# Designing a minibinder for ribosomal protein L18e

The target is 50S ribosomal protein L18e from the DPANN group: MKLRNFTDNSKKELILALKKQHVKDKKQLWLDLAKRLNKASRNMPAVNLKKIEQNTKENDIVIVAGKILSDGELSKKITLCSFNASESALDKIKEANCKYIGFDELMKLKKLNNVKIMA

The starting design is a minibinder of 65 residues: MTMEEKLKELILKAQEGIQSELIKDILKNGEMIGYEDIDDETYMVAYKYLDGDDEINYYYWVKKQ

Folding the sequences together gives this model.
């Protein structure tokens, strides 16, 4: 499976969906993510798998309001969510049996416990 | 100043451009449950915070300087 960079229109739609989700469940998390995504593209964080691996435990949820890069390895079963990811990063996530989800699926999770917003 | 006060200031500085109400409320009403000295330049700070109906542990990575 190939994941491509989203267009500006897709980013706008995601920001609106996050704001709508905030109204539904009253979590400030969704507004925080909307604000992070509403930054100029050159200011989006880029986070390598190495940093993710070093800062996570089994079953953590990692959110990057930006791009996940492929340097490093994953050895823990975690869930990753980001706006964008390099093709090689996606391959490594799949090979490590980690779960990669979009923000739409993130908003559907029934319970959030350990949320790591990495930048 | 205490380490907790220092870490709060670092979080506010790192998030200054976002102006997030979540972060302000976490620092005011949340509970700092720990921090880790990740490397020479970085702390990771954890806060427990009730966000909607979920009690969530939020983690922040901040530069020491």
């Amino acid at each position: 499976m190939k994941l491509r960079n989203f267009t500006d229109n897709s980013k706008k739609e995601l920001i609106l969906a996050l704001k709508k989700q905030h109204v539904k469940d009253k979590k400030q998390l969704w507004l925080d993510l909307a604000k992070r995504l509403n930054k100029a593209s050159r200011n989006m964080p880029a986070v390598n798998l190495k940093k993710i691996e070093q800062n996570t435990k089994e079953n953590d949820i990692v959110i990057v309001a930006g791009k996940i890069l492929s340097d490093g390895e994953l050895s823990k079963k975690i869930t990753l969510c980001s706006f964008n990811a390099s093709e090689s990063a996606l391959d490594k996530i799949k090979e490590a049996n980690c779960k990669y989800i979009g923000f739409d699926e993130l908003m559907k999770l029934k319970k959030l416990n350990n949320v790591k917003i990495m930048a | 100043m205490t380490m907790e006060e220092k870490l709060k200031e670092l979080i506010l500085k790192a998030q200054e451009g976002i102006q997030s109400e979540l972060i302000k409320d976490i620092l005011k009403n949340g509970e700092m449950i720990g921090y880790e000295d990740i490397d020479d330049e970085t702390y990771m700070v954890a806060y427990k915070y009730l966000d909607g109906d979920d009690e969530i542990n939020y983690y922040y990575w901040v530069k020491k300087q």

The site combines a helical stretch of the target, including Q28, L29, D32, K35 and R36, with a loop and strand near its C-terminus. At the start, binder residues between Q15 and L22 meet the helix, binder D51 sits at its beginning, and the binder's third strand runs along the C-terminal segment. All structures and binding effects described here are computed predictions, not experimental measurements.

Each candidate is made from, and compared with, the best design so far, called the baseline.

1. Problem: Is S20K+N57L harmful or helpful to the complex? Solution: Very harmful, the prediction says, so the baseline stays. Binder S20, in the second helix, originally hydrogen-bonds to target D32. Binder N57, in the third strand, pairs with the backbone of target N113 and V115 and hydrogen-bonds to N114. The candidate cannot be placed reliably, so its contacts are unknown, and neither edit can be blamed alone.

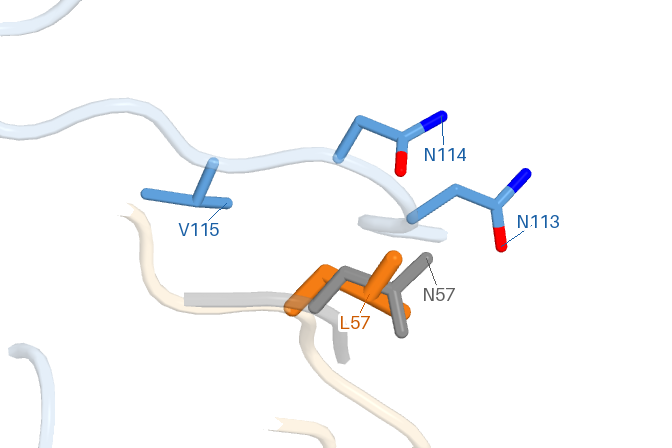
N57L is overlaid on the earlier pose, with the old side chain gray, the new one orange, and target N113, N114 and V115 blue. Only one of the repeated predictions is pictured each time, with dashes for its possible hydrogen bonds; only those that persist from model to model count as bonds in the text.

2. Problem: Does Q19N give the target a stronger partner than the baseline? Solution: Yes, a stronger predicted partner, and Q19N is carried forward. At this binder loop position, glutamine makes a backbone hydrogen bond to target K35. Asparagine, one carbon shorter, hydrogen-bonds to both target D32 and K35 and rests against K35. The pose shifts, with binder G17 gaining a backbone bond to target K39 and binder S20 losing its bond to D32. The shorter amide probably fits this charged pair better.

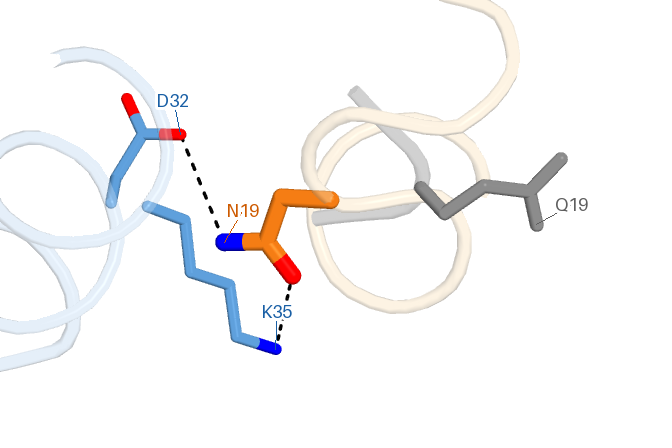
Q19N is shown with target D32 and K35.

3. Problem: In what direction, if any, does I38D+W61S move binding? Solution: Predicted binding moves upward, and both edits join the baseline. In the binder's first strand, D38 keeps isoleucine's contact with target K51 and adds a salt bridge; binder M44 also reaches that lysine. In the third strand, S61 only grazes target A119, giving up tryptophan's backbone pairing there and its packing against P45, V47, K51 and M118. The charge pair may outweigh these losses, but neither edit is tested alone.

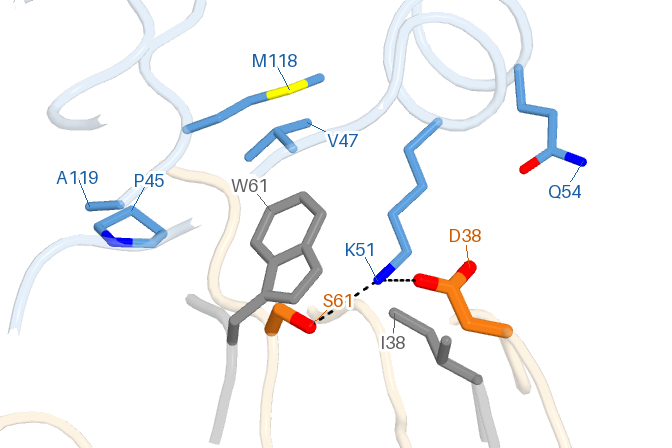
I38D+W61S is shown with target P45, V47, K51, Q54, M118 and A119.

4. Problem: Does N19D+V62P help or harm the complex? Solution: It harms the modelled complex and is dropped. Binder D19 loses the hydrogen bonds to target D32 and K35, only brushing K35 and K39, and binder D38 loses its salt bridge. Repulsion from D32 is plausible. Binder position 62 has no lasting target contact either way, although proline could disturb its strand.

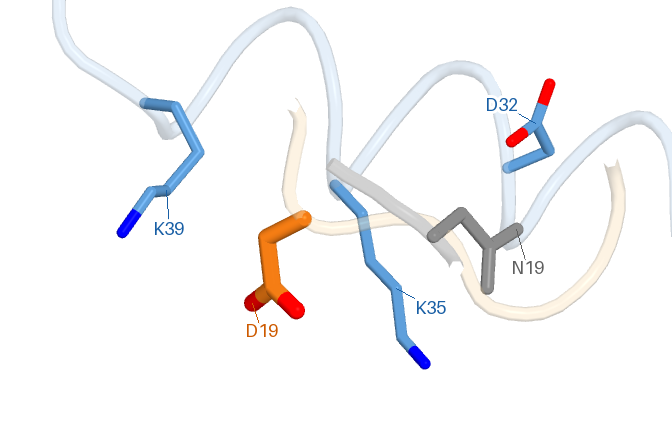
N19D appears beside target D32, K35 and K39.

5. Problem: Does D53Y+Y58R make a stronger partner for the target? Solution: No, a far weaker one is predicted, and the baseline holds. Binder D53, in a loop, only skims target K27 and N113, while Y58 in the third strand lies against target I117. No dependable pose emerges for the candidate. A charged arginine may suit that hydrophobic neighbour poorly, but the loop edit could also contribute.

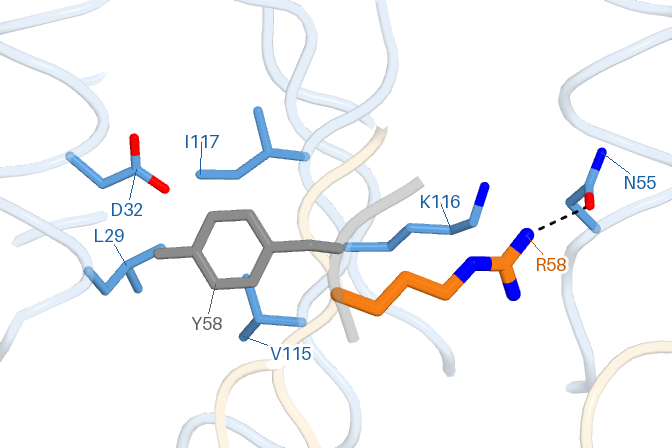
Y58R is shown with target L29, D32, N55, V115, K116 and I117.

6. Problem: Which way, if any, does I23V shift binding? Solution: Predicted binding stays about where it is, and the baseline keeps isoleucine. Both side chains, in the binder's second helix, make only glancing contact with target R36. Removing one carbon at the edge of the interface probably leaves little to gain or lose.

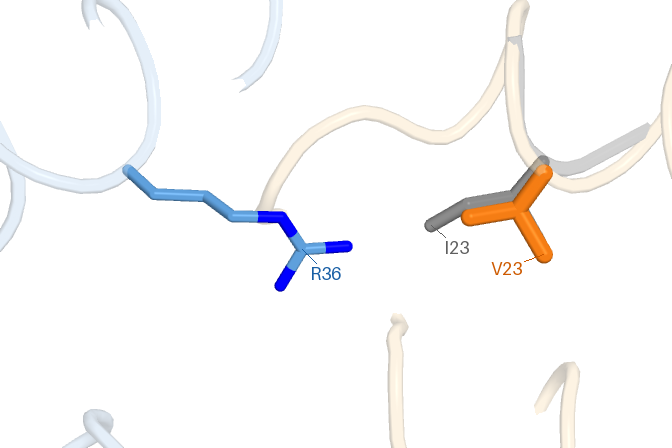
I23V appears beside target R36.

7. Problem: Is N19S helpful or harmful to the complex? Solution: Neither; it is computed to be roughly neutral, so N19 stays. Serine keeps the hydrogen bond to target D32 but loses asparagine's contacts with K35, which binder S20 now touches. Across the four residues seen at position 19, a small, uncharged hydrogen-bond donor for D32 seems the best fit.

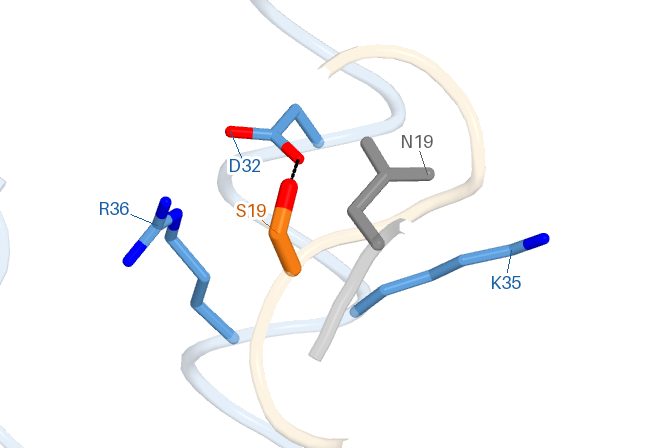
N19S is shown with target D32, K35 and R36.

8. Problem: Would Q15K give the target a stronger partner? Solution: No, a much weaker one by prediction, and it is set aside. Q15, in the binder's first helix, hydrogen-bonds to target R36. Lysine loses this bond and scarcely reaches target A119. The backbone bonds from binder G17 to target K39 and binder D51 to target K27 also disappear. A positive charge facing arginine may unsettle the wider interface.

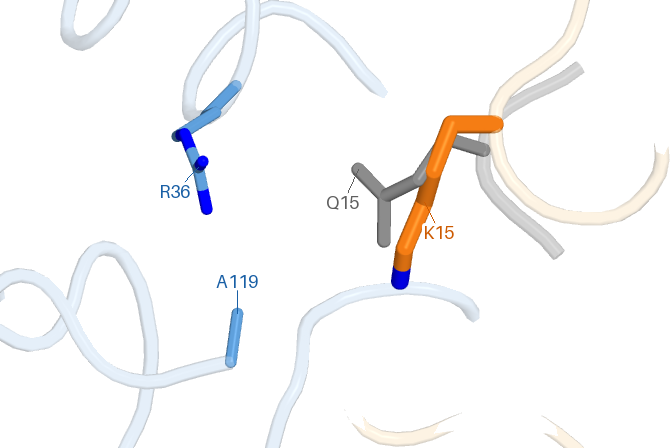
Q15K is shown with target R36 and A119.

9. Problem: In what direction, if any, does E55H move binding? Solution: In no clear direction; predicted binding is similar, and the baseline is unchanged. At this position in the binder's third strand, glutamate and histidine make the same hydrogen bonds to target N113 and N114. Both use their backbone, which probably explains why the swap is tolerated.

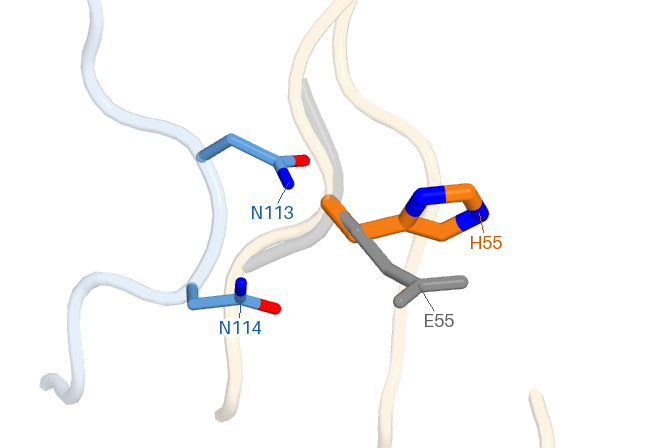
E55H appears beside target N113 and N114.

10. Problem: Is M44F+I56L harmful or helpful to the complex? Solution: Neither, as modelled, and the edits are not kept. In the binder's second strand, F44 extends methionine's contact with target K51 to N55 and M118. In the third, L56 retains target L112 and adds I117, while binder D54 stops packing against target N113. Broader packing does not necessarily bring a predicted gain.

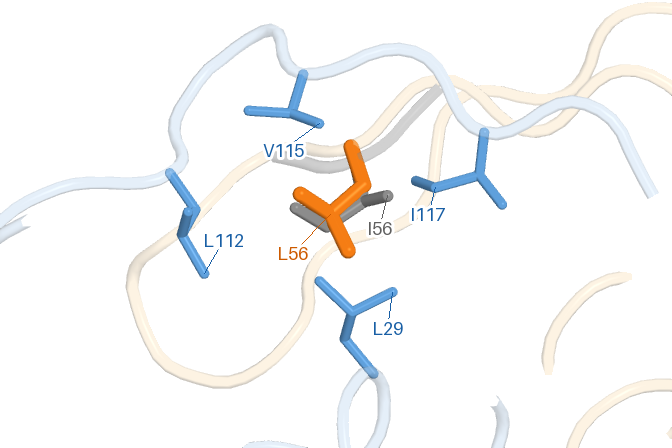
I56L is shown with target L29, L112, V115 and I117.

11. Problem: Does E55N offer the target a stronger partner than the baseline? Solution: No, a roughly equivalent one is expected, so E55 remains. The binder's new asparagine preserves the backbone hydrogen bonds to target N113 and N114. As with histidine, the result suggests that this position does not require a negative charge.

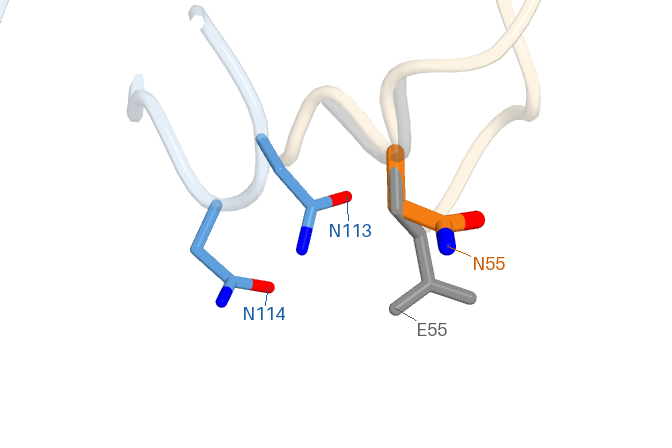
E55N appears beside target N113 and N114.

12. Problem: Where, if anywhere, does D38K+E55K take binding? Solution: Sharply downward in the prediction, and both edits are discarded. Binder K38 loses aspartate's salt bridge and packing with target K51, only grazing Q54 and N55. Binder K55 loses the backbone bonds to target N113 and N114. Two charge reversals facing a lysine-rich surface probably cause repulsion, though their shares cannot be separated.

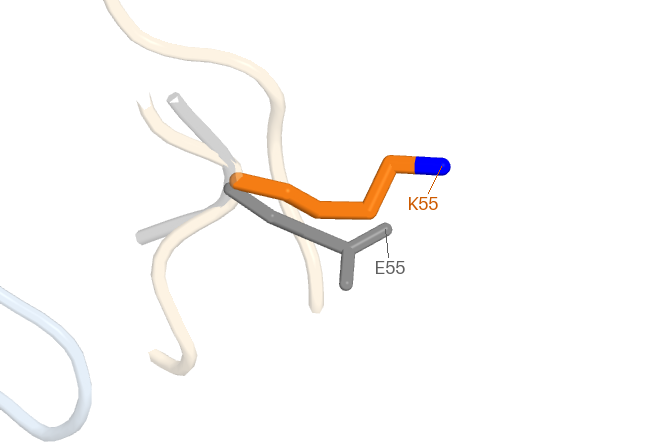
E55K is shown with the old binder overlaid on the new pose and no target residue near enough to draw.

13. Problem: Does E55K+Y60K harm or help the complex? Solution: It is predicted to do great harm, and the baseline stands. In the binder's third strand, K55 keeps the backbone bonds to target N113 and N114, and K60 touches target A119 as tyrosine does. These contacts do not explain the drop. Farther away, binder N19 trades its contacts with target D32 and K35 for a backbone bond to K35. Added positive charge is a possible cause, but neither lysine is tested alone.

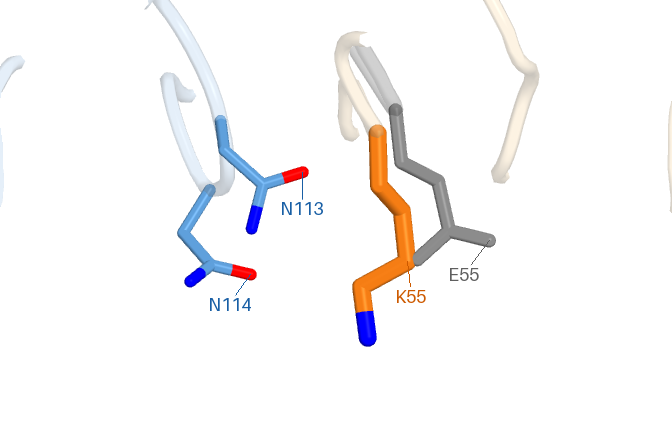
E55K appears beside target N113 and N114.

14. Problem: Is the binder a stronger partner with D51E? Solution: No, it is modelled as weaker, so D51 stays. This aspartate, in the binder's second strand, nestles against target K27 and Q28 and hydrogen-bonds to the backbone of Q28 and L29. Glutamate keeps the packing and the Q28 bond, but loses the L29 bond and its own backbone bond to K27. Aspartate seems to have the length needed to cap the start of the target helix.

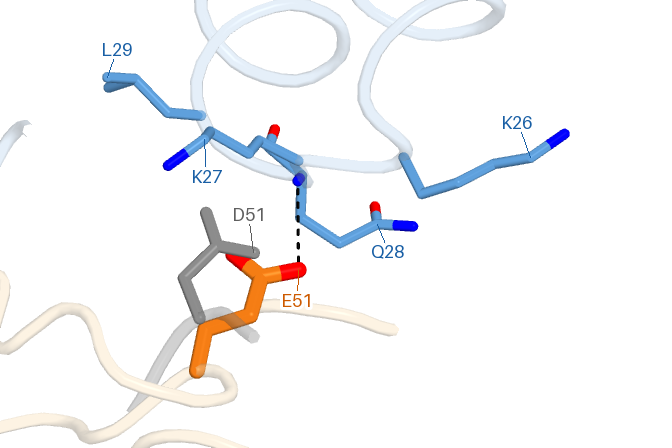
D51E is shown with target K26, K27, Q28 and L29.

15. Problem: Which way, if any, does T42E+Y60L move binding? Solution: Far downward, according to the prediction, and neither edit is kept. In the baseline, T42 in the second strand lightly touches target K51, and Y60 rests on target A119. Glutamate might seem a good match for that lysine, but the candidate has no trustworthy pose, so contacts cannot show which edit does the damage.

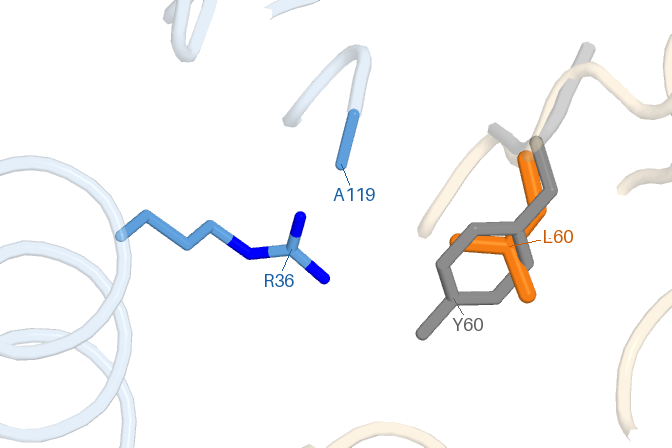
Y60L is overlaid on the earlier pose with target R36 and A119.

16. Problem: Is D51S+Y58W helpful or harmful to the complex? Solution: Harmful, as computed, and the baseline remains. Binder W58 keeps tyrosine's contact with target I117 and adds L29 and D32. Binder S51, however, holds none of aspartate's contacts with target K27, Q28 and L29. Losing the helix cap may outweigh the added packing, although tryptophan could carry a cost of its own.

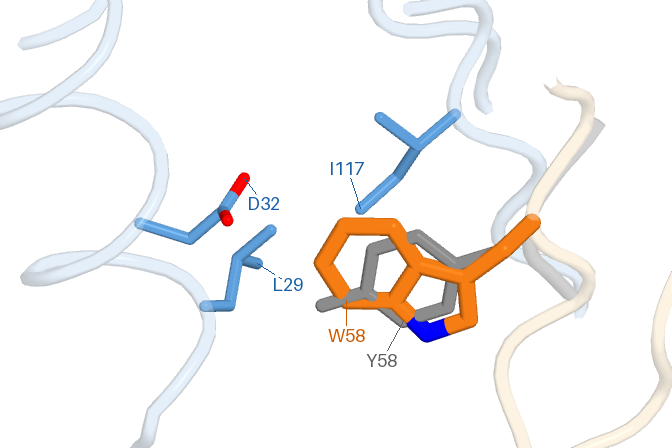
Y58W is shown with target L29, D32 and I117.

17. Problem: Does Y58Q give the target a stronger partner? Solution: No, a far weaker predicted partner, so tyrosine stays. Binder Q58 leaves target I117, instead hydrogen-bonding to K116 and the backbone of V115, and the binder adopts a different pose. The new polar bonds apparently cannot replace the aromatic ring's packing against this hydrophobic part of the target.

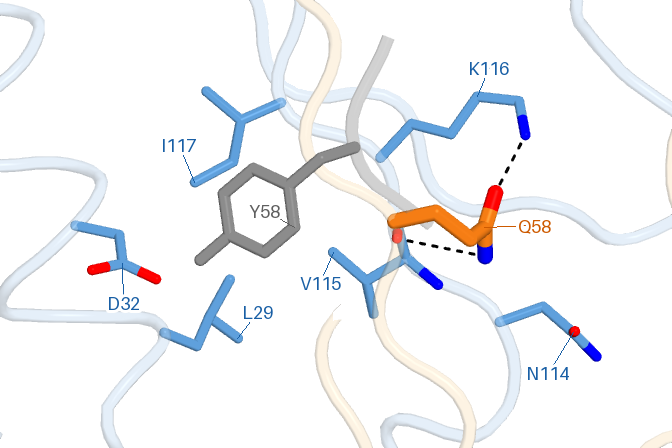
Y58Q is shown with target L29, D32, N114, V115, K116 and I117.

18. Problem: In what direction, if any, does D51Y+Y60W move binding? Solution: Predicted binding falls steeply, and the edits are dropped. Binder Y51 lies against target Q28 and L29 without aspartate's hydrogen bonds. Binder W60 only skims target R36 and A119, where tyrosine packs against A119. The lost cap is again a plausible cause, but added bulk at either position may matter too.

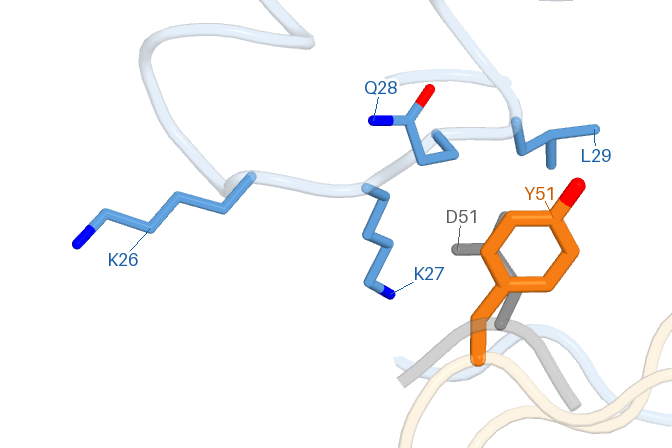
D51Y is shown with target K26, K27, Q28 and L29.

The best design overall carries Q19N+I38D+W61S: MTMEEKLKELILKAQEGINSELIKDILKNGEMIGYEDDDDETYMVAYKYLDGDDEINYYYSVKKQ

It is predicted to bind far better than the starting design, and its interface is modelled with confidence.

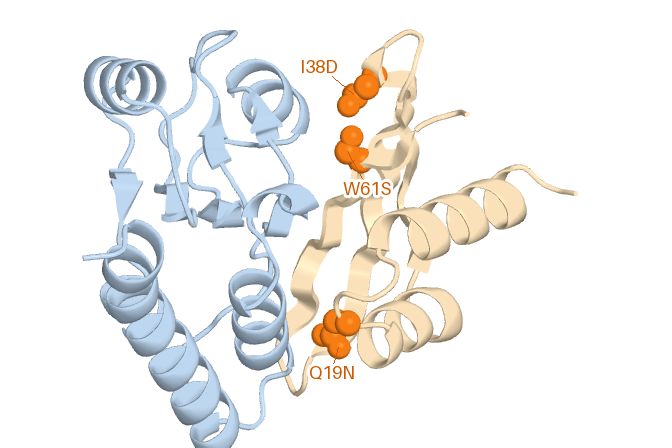
The final complex is shown with the target pale blue, the binder pale orange, and side chains that differ from the start as orange spheres.

Along the target helix, the predictions favor polar side chains of closely matched length. Aspartate at binder position 51 caps the backbone of target Q28 and L29. Glutamine at binder position 15 bonds to target R36, and asparagine or serine at position 19 bonds to target D32. Binder I18 and L22 supply packing nearby.

At the target's C-terminal segment, they favor a paired strand. Binder E55, N57 and Y59 form backbone bonds along target N114, V115, I117 and A119, while binder Y58 provides aromatic packing on I117. Binder Y60, against target A119, also looks worth keeping, though it is only ever replaced alongside another edit. Aspartate at binder position 38 appears to suit target K51, with the same caution.

The predictions tolerate I23V, M44F+I56L, and histidine or asparagine at binder position 55, without clear gain. They disfavor lysine at binder position 15, glutamine at 58, and even a slightly longer acid at 51. Every candidate that adds lysine or arginine is predicted to bind far worse, so extra positive charge is best avoided against this basic surface.